# Shaping a minibinder for gluconokinase

The binder covers a patch of gluconokinase, a gammaproteobacterial enzyme, made of helices, loops and a little strand, where acidic, basic and nonpolar side chains lie close together. The binder itself is a helical protein of 85 residues. Every structure and outcome here reflects a computer prediction of the interface, and none comes from an experiment.

Target sequence: MKSGQSFILMGVSSTGKTTIGSEVARRLGIKLIDGDDLHPRANILKMSQGQPLNDQDRFPWLERINDAAFSLEQKNEVGIIVCSALKKKYRDQIRQGNRNVKFIHLHGSFELILERMKKRKGHFMKTEMLKSQFDTLEIPQEDEPDVISIDISGSFEDVVQLCVQAIKAYL

Starting binder: QDPYLSKIELMYMLEDISDFYDISFIIIKKEFKKFLKDNGLSKSNVTMKDFKKFLKKLAKKYGIDLEEILEYAKDNYEFIKDYMQ

Here is the predicted structure of the unmutated complex.
């Protein structure tokens, strides 16, 4: 039990994952790694051109996320890695070869997240984007006991505190 | 005269724009860092007026409707203030 611990902060877009993760990491005095910062050069160039990534593009990126979790483990460090990780096979790739990976799923219903978006003009154009995210999401089930679901229905402070408490349970 | 955006408010607004317009957060952060340097600003002294200037540059570069992004940012800021109380 001398190995470090990584917490993958996952979930659909428009939930404030990076902002929540940053504040949680600050309060716990642990590292935050934005998974988007780990994209290989080819993915950065592709996204710069407005092109969507496919699973072949994601594979080497998920390997880098896996390596970051492994690095935390080997350095005996604790950190949060922000990654949407919507499919079980992405989560399995992050787990592979790592012993101390947990997932924190920032979970809200489609209706909740859409309601938060409706306070902003232009949300109707983004309803299809949110629907696509939820269609992609493979909600973790009992066969993934290393996933902790955090309800995002409360305030920002409520969600941050829930995440802090969940992480403290494993430290 | 305008109050500064808190670091958390600023991060949330940048993340929300990234998600809303499907522009990667790595790109949004890069563009914002350049904007700060070009305007002699730091993350601690950005007003909403400054942030709107950033959005104008972003809209021009990525072909986003200017009126839409400015209205979106105003509404987003109002939501964030309530959400982060």
């Amino acid at each position: 039990m001398k190995s470090g611990q990584s917490f993958i902060l996952m979930g659909v877009s428009s939930t404030g994952k990076t902002t929540i993760g940053s504040e949680v990491a600050r309060r716990l005095g642990i590292k935050l790694i934005d998974g988007d910062d780990l994209h290989p050069r080819a993915n950065i160039l592709k996204m710069s051109q407005g092109q969507p990534l496919n699973d072949q593009d994601r594979f080497p990126w998920l390997e880098r996320i896996n390596d970051a979790a492994f690095s935390l483990e080997q350095k005996n460090e604790v950190g949060i890695i922000v990654c949407s990780a919507l499919k079980k096979k992405y989560r399995d790739q992050i787990r592979q070869g790592n012993r101390n990976v947990k997932f924190i799923h920032l979970h809200g219903s489609f209706e909740l997240i859409l309601e938060r978006m409706k306070k902003r003009k232009g949300h109707f154009m983004k309803t299809e984007m949110l629907k696509s995210q939820f269609d992609t999401l493979e909600i973790p089930q009992e066969d993934e006991p290393d996933v902790i679901s955090i309800d995002i229905s409360g305030s920002f402070e409520d969600v941050v505190q829930l995440c802090v408490q969940a992480i403290k349970a494993y430290l | 005269q305008d109050p500064y955006l808190s670091k958390i408010e600023l991060m949330y607004m940048l993340e929300d724009i990234s998600d809303f317009y499907d522009i990667s957060f790595i790109i949004i952060k890069k563009e914002f860092k350049k904007f700060l340097k070009d305007n002699g600003l730091s993350k601690s002294n950005v007003t909403m007026k400054d942030f709107k200037k950033f959005l104008k540059k972003l809209a021009k570069k990525y072909g986003i409707d200017l009126e839409e992004i400015l209205e979106y940012a105003k509404d987003n800021y109002e939501f964030i203030k309530d959400y982060m109380q």

Each step makes one substitution in the parent, the best design so far, and is judged against it.

## Step 1: Glu15Trp

Problem: Binder Glu15, in helix 1, lies against target Gly16 and Thr18 and hydrogen-bonds to the backbone of Lys17, Thr18 and Thr19. Does Glu15Trp weaken or strengthen predicted binding?

Solution: It weakens it greatly, and the parent stays. The variant has no reliable placement. Tryptophan is probably too bulky, and it cannot accept backbone hydrogen bonds as a carboxylate does.

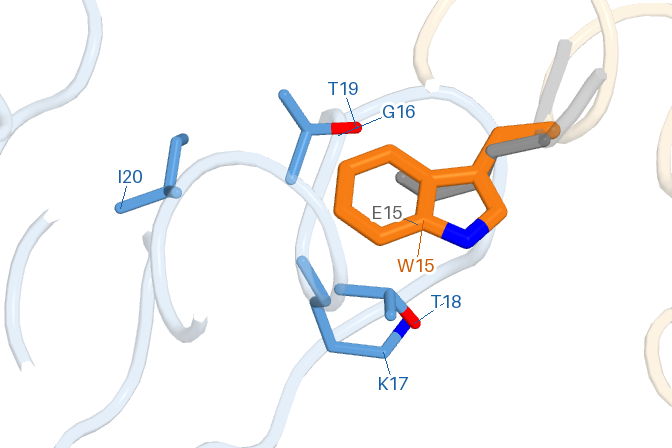
Glu15Trp laid onto the parent's pose, with the old side chain gray, the new one orange and target residues Gly16 to Ile20 blue. Dashes in these pictures mark polar contacts in a single prediction; the text follows the consensus of the predictions, so the two can differ.

## Step 2: Phe20Glu

Problem: Binder Phe20, in helix 1, touches target Gly122 and Lys126, and its backbone hydrogen-bonds to that lysine. Briefly: Phe20Glu and binding?

Solution: No clear effect is predicted, so Phe20 remains. Glutamate forms a salt bridge with target Lys121, which may offset the lost aromatic contacts.

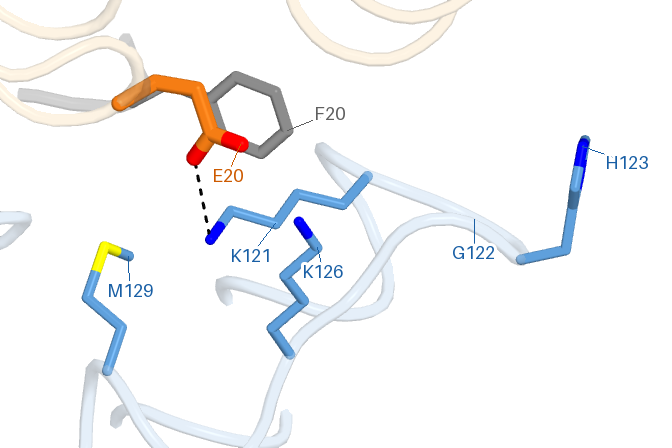
Phe20Glu with target Lys121, Gly122, His123, Lys126 and Met129.

## Step 3: Asn76Glu

Problem: Binder Asn76, in helix 4, rests against target Arg120 and hydrogen-bonds to it. Verdict on Asn76Glu?

Solution: Neutral in the prediction, and not kept. Glutamate makes a salt bridge with Arg120, apparently trading one polar contact for another of similar worth.

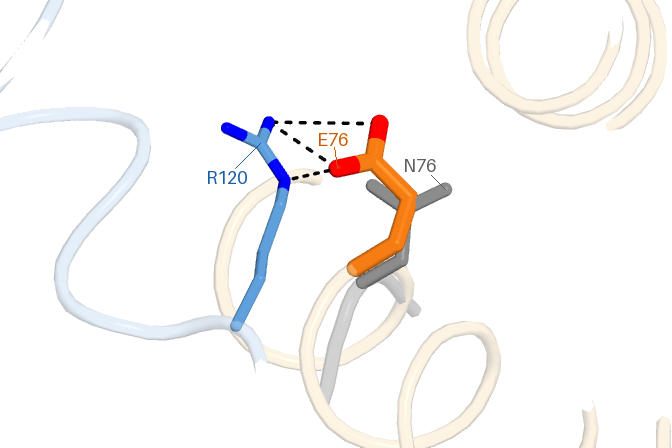
Asn76Glu beside target Arg120.

## Step 4: Glu71Asp

Problem: Binder Glu71, in helix 4, lies along target Lys121 and forms a salt bridge with it. Does Glu71Asp weaken or strengthen binding?

Solution: Neither; predicted binding is steady, and the parent stays. The shorter aspartate makes no lasting target contact, suggesting that this salt bridge contributes little.

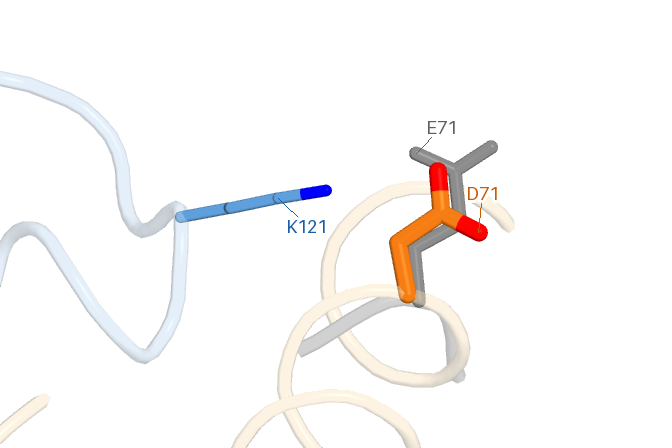
Glu71Asp beside target Lys121.

## Step 5: Lys29Tyr

Problem: Binder Lys29, in helix 2, forms salt bridges with target Asp34 and Asp37. Briefly: Lys29Tyr and binding?

Solution: It severely impairs predicted binding, so Lys29 remains. No dependable pose emerges, plausibly because neutral tyrosine leaves both acids without their positive partner.

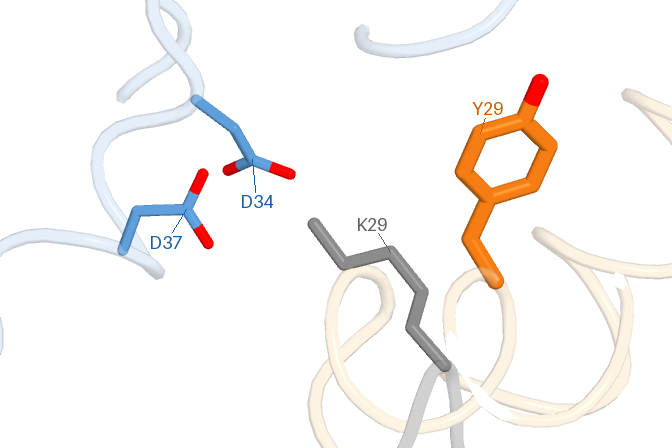
Lys29Tyr with target Asp34 and Asp37.

## Step 6: Tyr83Leu

Problem: Binder Tyr83, in helix 4, sits against target Ser155 and Phe156. Verdict on Tyr83Leu?

Solution: Detrimental as modelled, and not kept. The binder's placement becomes uncertain. Leucine may cover the target's phenylalanine less well than a broad ring does.

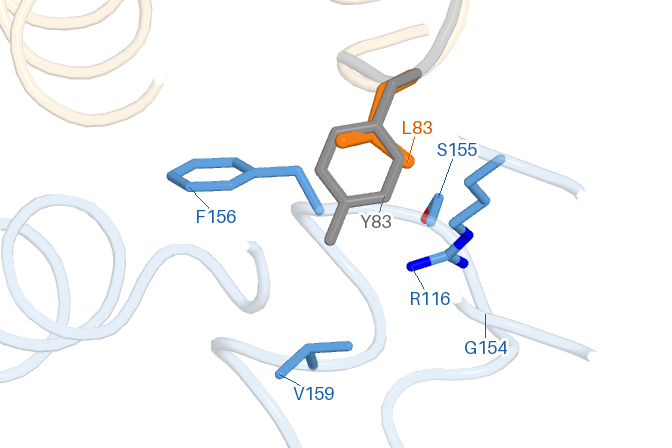
Tyr83Leu with target Arg116, Gly154, Ser155, Phe156 and Val159.

## Step 7: Asn76Leu

Problem: Binder Asn76 still touches and hydrogen-bonds to target Arg120. Does Asn76Leu weaken or strengthen predicted binding?

Solution: It strengthens it greatly, and this variant becomes the parent. Leucine only grazes Arg120, so target contacts do not explain the gain. Since glutamate here makes little difference, a nonpolar side chain may help by settling helix 4 against the rest of the binder.

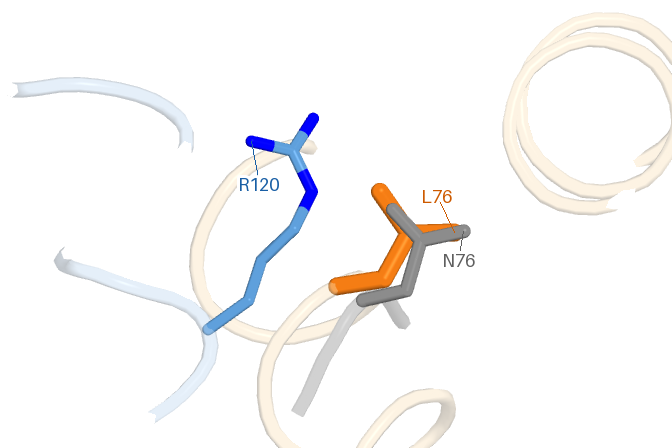
Asn76Leu beside target Arg120.

## Step 8: Tyr62Phe

Problem: Binder Tyr62, in helix 3, has no persistent contact with the target. Briefly: Tyr62Phe and binding?

Solution: Essentially no computed effect, so Tyr62 remains. Phenylalanine also stays clear of the target, which probably explains why losing the hydroxyl matters little.

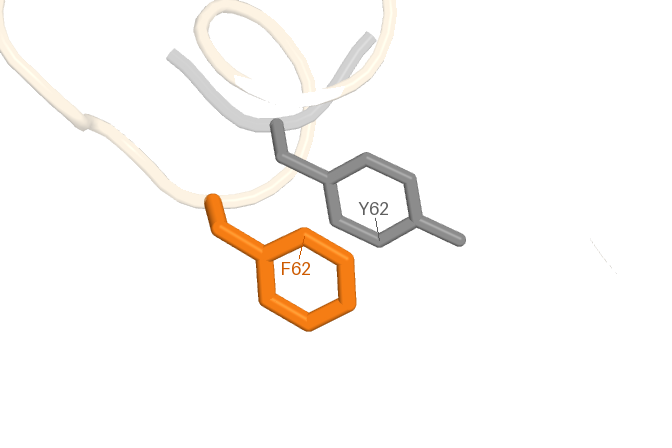
Tyr62Phe, with no target residue near enough to draw.

## Step 9: Phe79Leu

Problem: Binder Phe79, in helix 4, leans on target Arg116. Verdict on Phe79Leu?

Solution: Strongly detrimental in the prediction, and not kept. Leucine touches target Lys119 instead, and binder Ile26 loses contact with target Asp37. A flat ring likely suits arginine better than a branched side chain does.

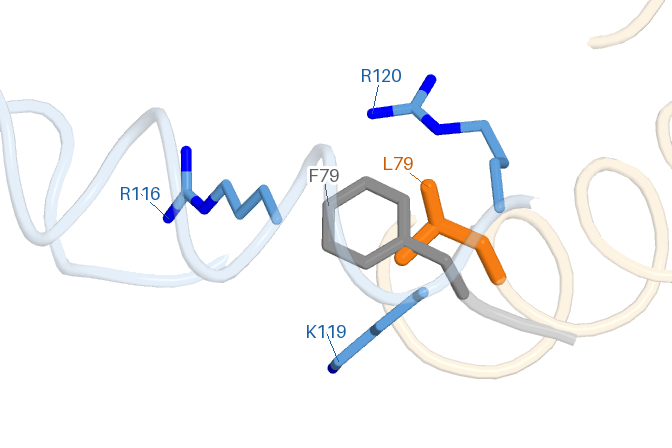
Phe79Leu with target Arg116, Lys119 and Arg120.

## Step 10: Met11Leu

Problem: Binder Met11, in helix 1, touches target Thr19 and Ser22. Does Met11Leu weaken or strengthen predicted binding?

Solution: It strengthens it, and Leu11 joins Leu76 in the parent. Leucine keeps the Thr19 contact, while binder Ile8 and Asp22 gain contacts with target Thr19 and Met129, respectively. The shorter, less flexible side chain may let helix 1 sit more snugly.

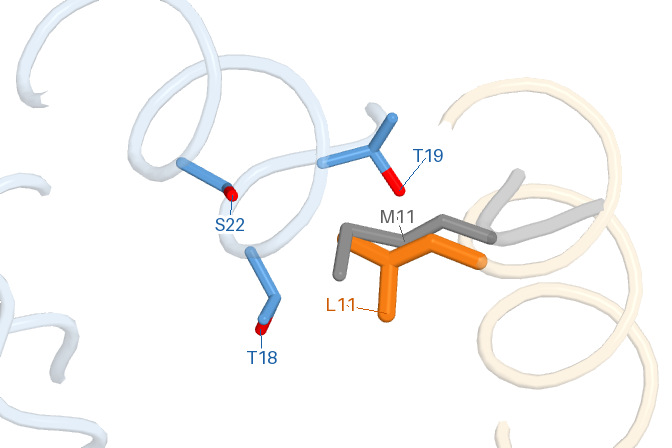
Met11Leu with target Thr18, Thr19 and Ser22.

## Step 11: Phe79Gln

Problem: In this parent, binder Phe79 again rests on target Arg116. Briefly: Phe79Gln and binding?

Solution: It impairs modelled binding, so Phe79 remains. Glutamine hydrogen-bonds to target Arg120, and the backbone of binder Asp19 to target Lys126. These bonds seem not to repay the loss of the ring against Arg116, a contact leucine also gives up.

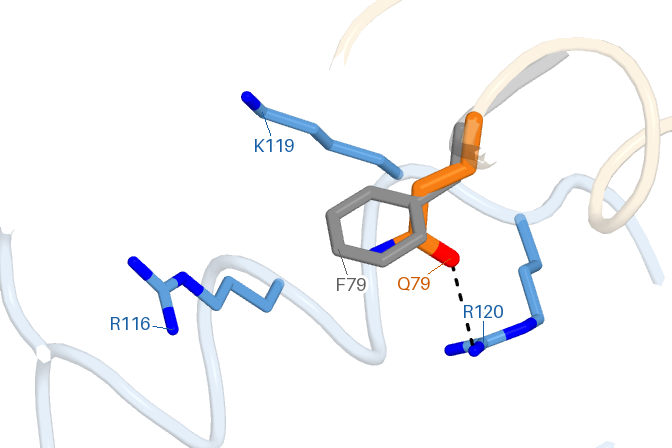
Phe79Gln with target Arg116, Lys119 and Arg120.

## Step 12: Tyr12Thr

Problem: Binder Tyr12, in helix 1, presses against target Thr19 and hydrogen-bonds to it through its own backbone. Verdict on Tyr12Thr?

Solution: Highly detrimental as computed, and not kept. The binder finds no convincing position. Threonine offers less surface, and its branching near the backbone may also strain the helix.

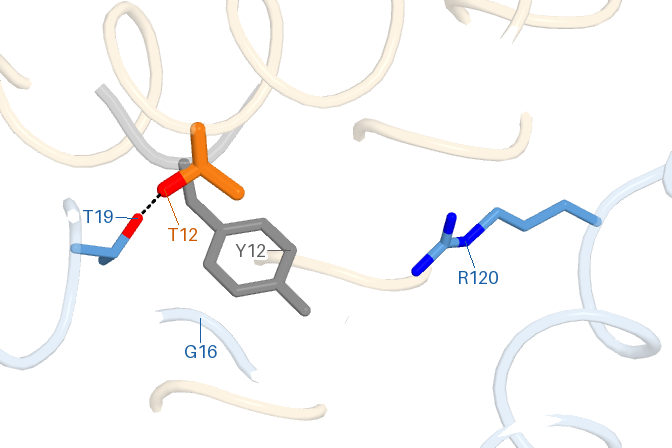
Tyr12Thr with target Gly16, Thr19 and Arg120.

## Step 13: Glu15Asp

Problem: Binder Glu15 hydrogen-bonds to the target backbone from Lys17 to Thr19 and to the Thr19 side chain. Does Glu15Asp weaken or strengthen predicted binding?

Solution: It weakens it sharply, and the parent stays. Aspartate scarcely reaches target Thr18, and binder Tyr12, Asp19 and Phe20 each lose a contact. Together with the tryptophan result, this suggests that the site needs a carboxylate at glutamate's full reach.

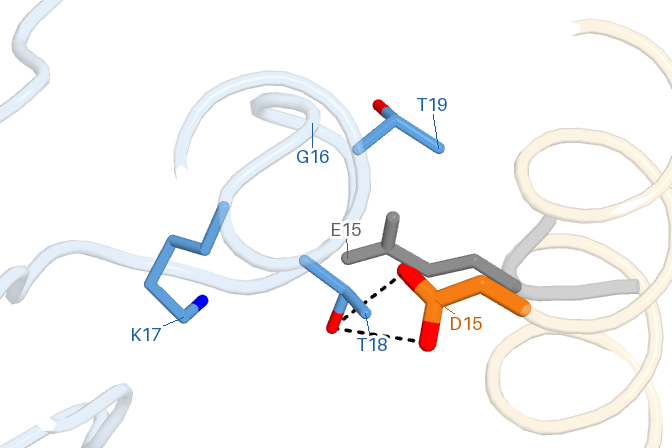
Glu15Asp with target Gly16, Lys17, Thr18 and Thr19.

## Step 14: Tyr12Gln

Problem: Binder Tyr12 retains its packing and backbone hydrogen bond with target Thr19. Briefly: Tyr12Gln and binding?

Solution: It greatly impairs predicted binding, so Tyr12 remains. Again the pose is uncertain. Glutamine suits helices well, so the missing ring is the likelier explanation for both substitutions here.

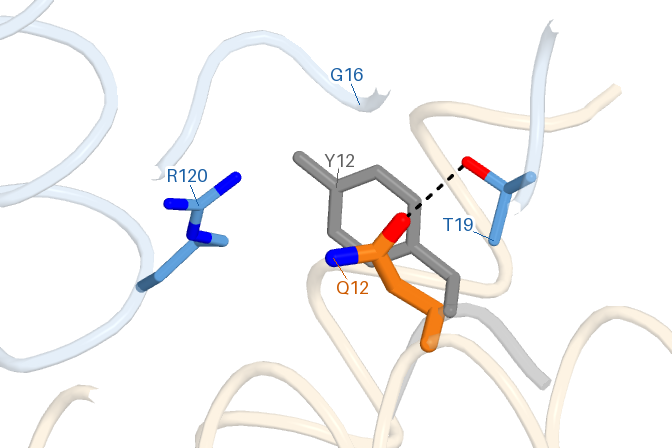
Tyr12Gln with target Gly16, Thr19 and Arg120.

## Step 15: Lys30Ile

Problem: Binder Lys30, in helix 2, makes no consistent target contact. Verdict on Lys30Ile?

Solution: Beneficial in the prediction, and Ile30 enters the parent. It only brushes target Ile44. Binder Glu15 gains a hydrogen bond to target Thr18, the backbone of binder Phe25 gains one to target Asp36, and binder Leu76 settles against target Arg120. Binder Phe20, Ile26 and Glu71 each lose a contact. The benefit may come from a small shift across the interface.

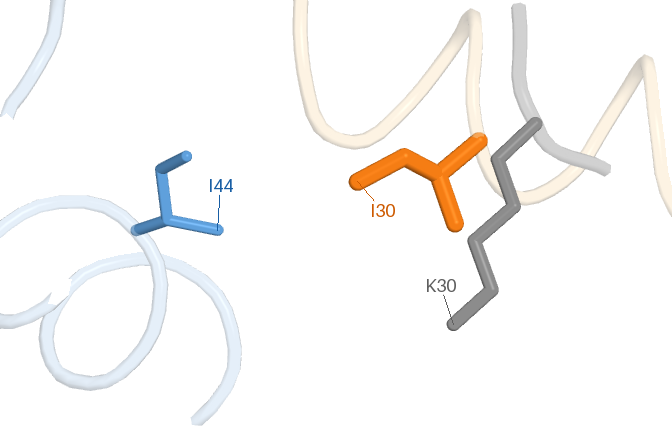
Lys30Ile beside target Ile44.

## Step 16: Glu68Arg

Problem: Binder Glu68, in helix 4, lies against target Phe124. Does Glu68Arg weaken or strengthen binding?

Solution: Neither; modelled binding holds steady, and the parent stays. Arginine skims target Met125, and binder Asp75 gains a hydrogen bond to the backbone of target Lys121. The sign of the charge here seems unimportant.

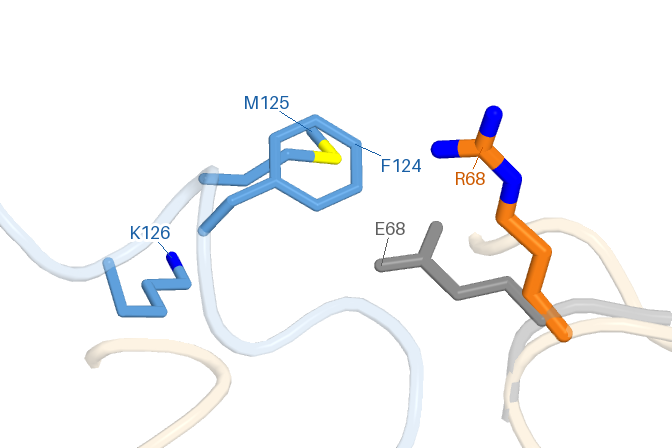
Glu68Arg with target Phe124, Met125 and Lys126.

## Step 17: Phe25Ile

Problem: Binder Phe25, in helix 2, rests on target Thr18, and its backbone hydrogen-bonds to target Asp36. Briefly: Phe25Ile and binding?

Solution: It severely impairs predicted binding and is not kept. Isoleucine touches Asp36 but leaves Thr18. Despite some new contacts elsewhere, binder Glu15 loses its bond to the backbone of target Lys17 and sits near the like charge of target Asp34. The ring probably helps keep that glutamate seated.

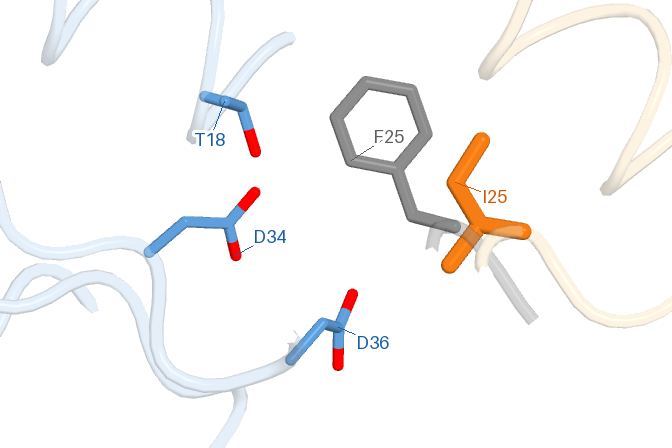
Phe25Ile with target Thr18, Asp34 and Asp36.

## Met11Leu, Lys30Ile and Asn76Leu together

The best design carries these three substitutions. It is predicted to bind far better than the start, and its interface is modelled with confidence.

Final binder: QDPYLSKIELLYMLEDISDFYDISFIIIKIEFKKFLKDNGLSKSNVTMKDFKKFLKKLAKKYGIDLEEILEYAKDLYEFIKDYMQ

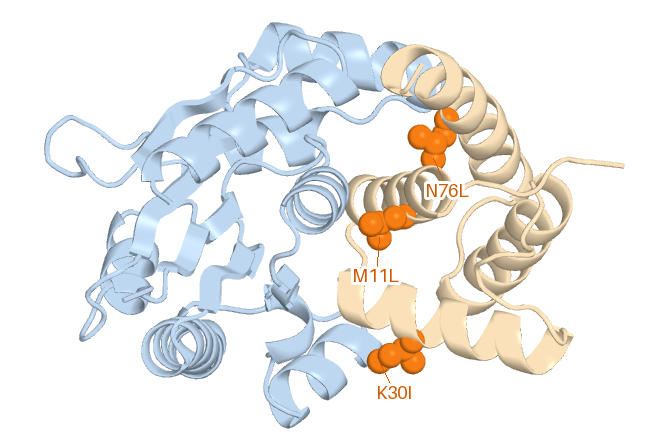
The final complex, with the target pale blue, the binder pale orange and the side chains from Met11Leu, Lys30Ile and Asn76Leu as orange spheres.

## What this target wants

The predictions favor two charged anchors on the binder: Glu15, long enough to reach the target backbone from Lys17 to Thr19, and Lys29, paired with target Asp34 and Asp37. Around them they favor aromatic rings, with binder Tyr12, Phe25, Phe79 and Tyr83 against target Thr19, Thr18, Arg116 and Phe156, respectively.

They also favor leucine at binder positions 11 and 76 and isoleucine at 30, perhaps more for how these seat the binder than for what they touch. Binder positions 20, 62, 68 and 71 tolerate the one substitution tried at each, and new salt bridges to target Arg120 or Lys121 bring no clear gain.

To preserve predicted binding, avoid shortening or enlarging the binder's Glu15, removing the charge of its Lys29, or exchanging those four rings for aliphatic or polar side chains.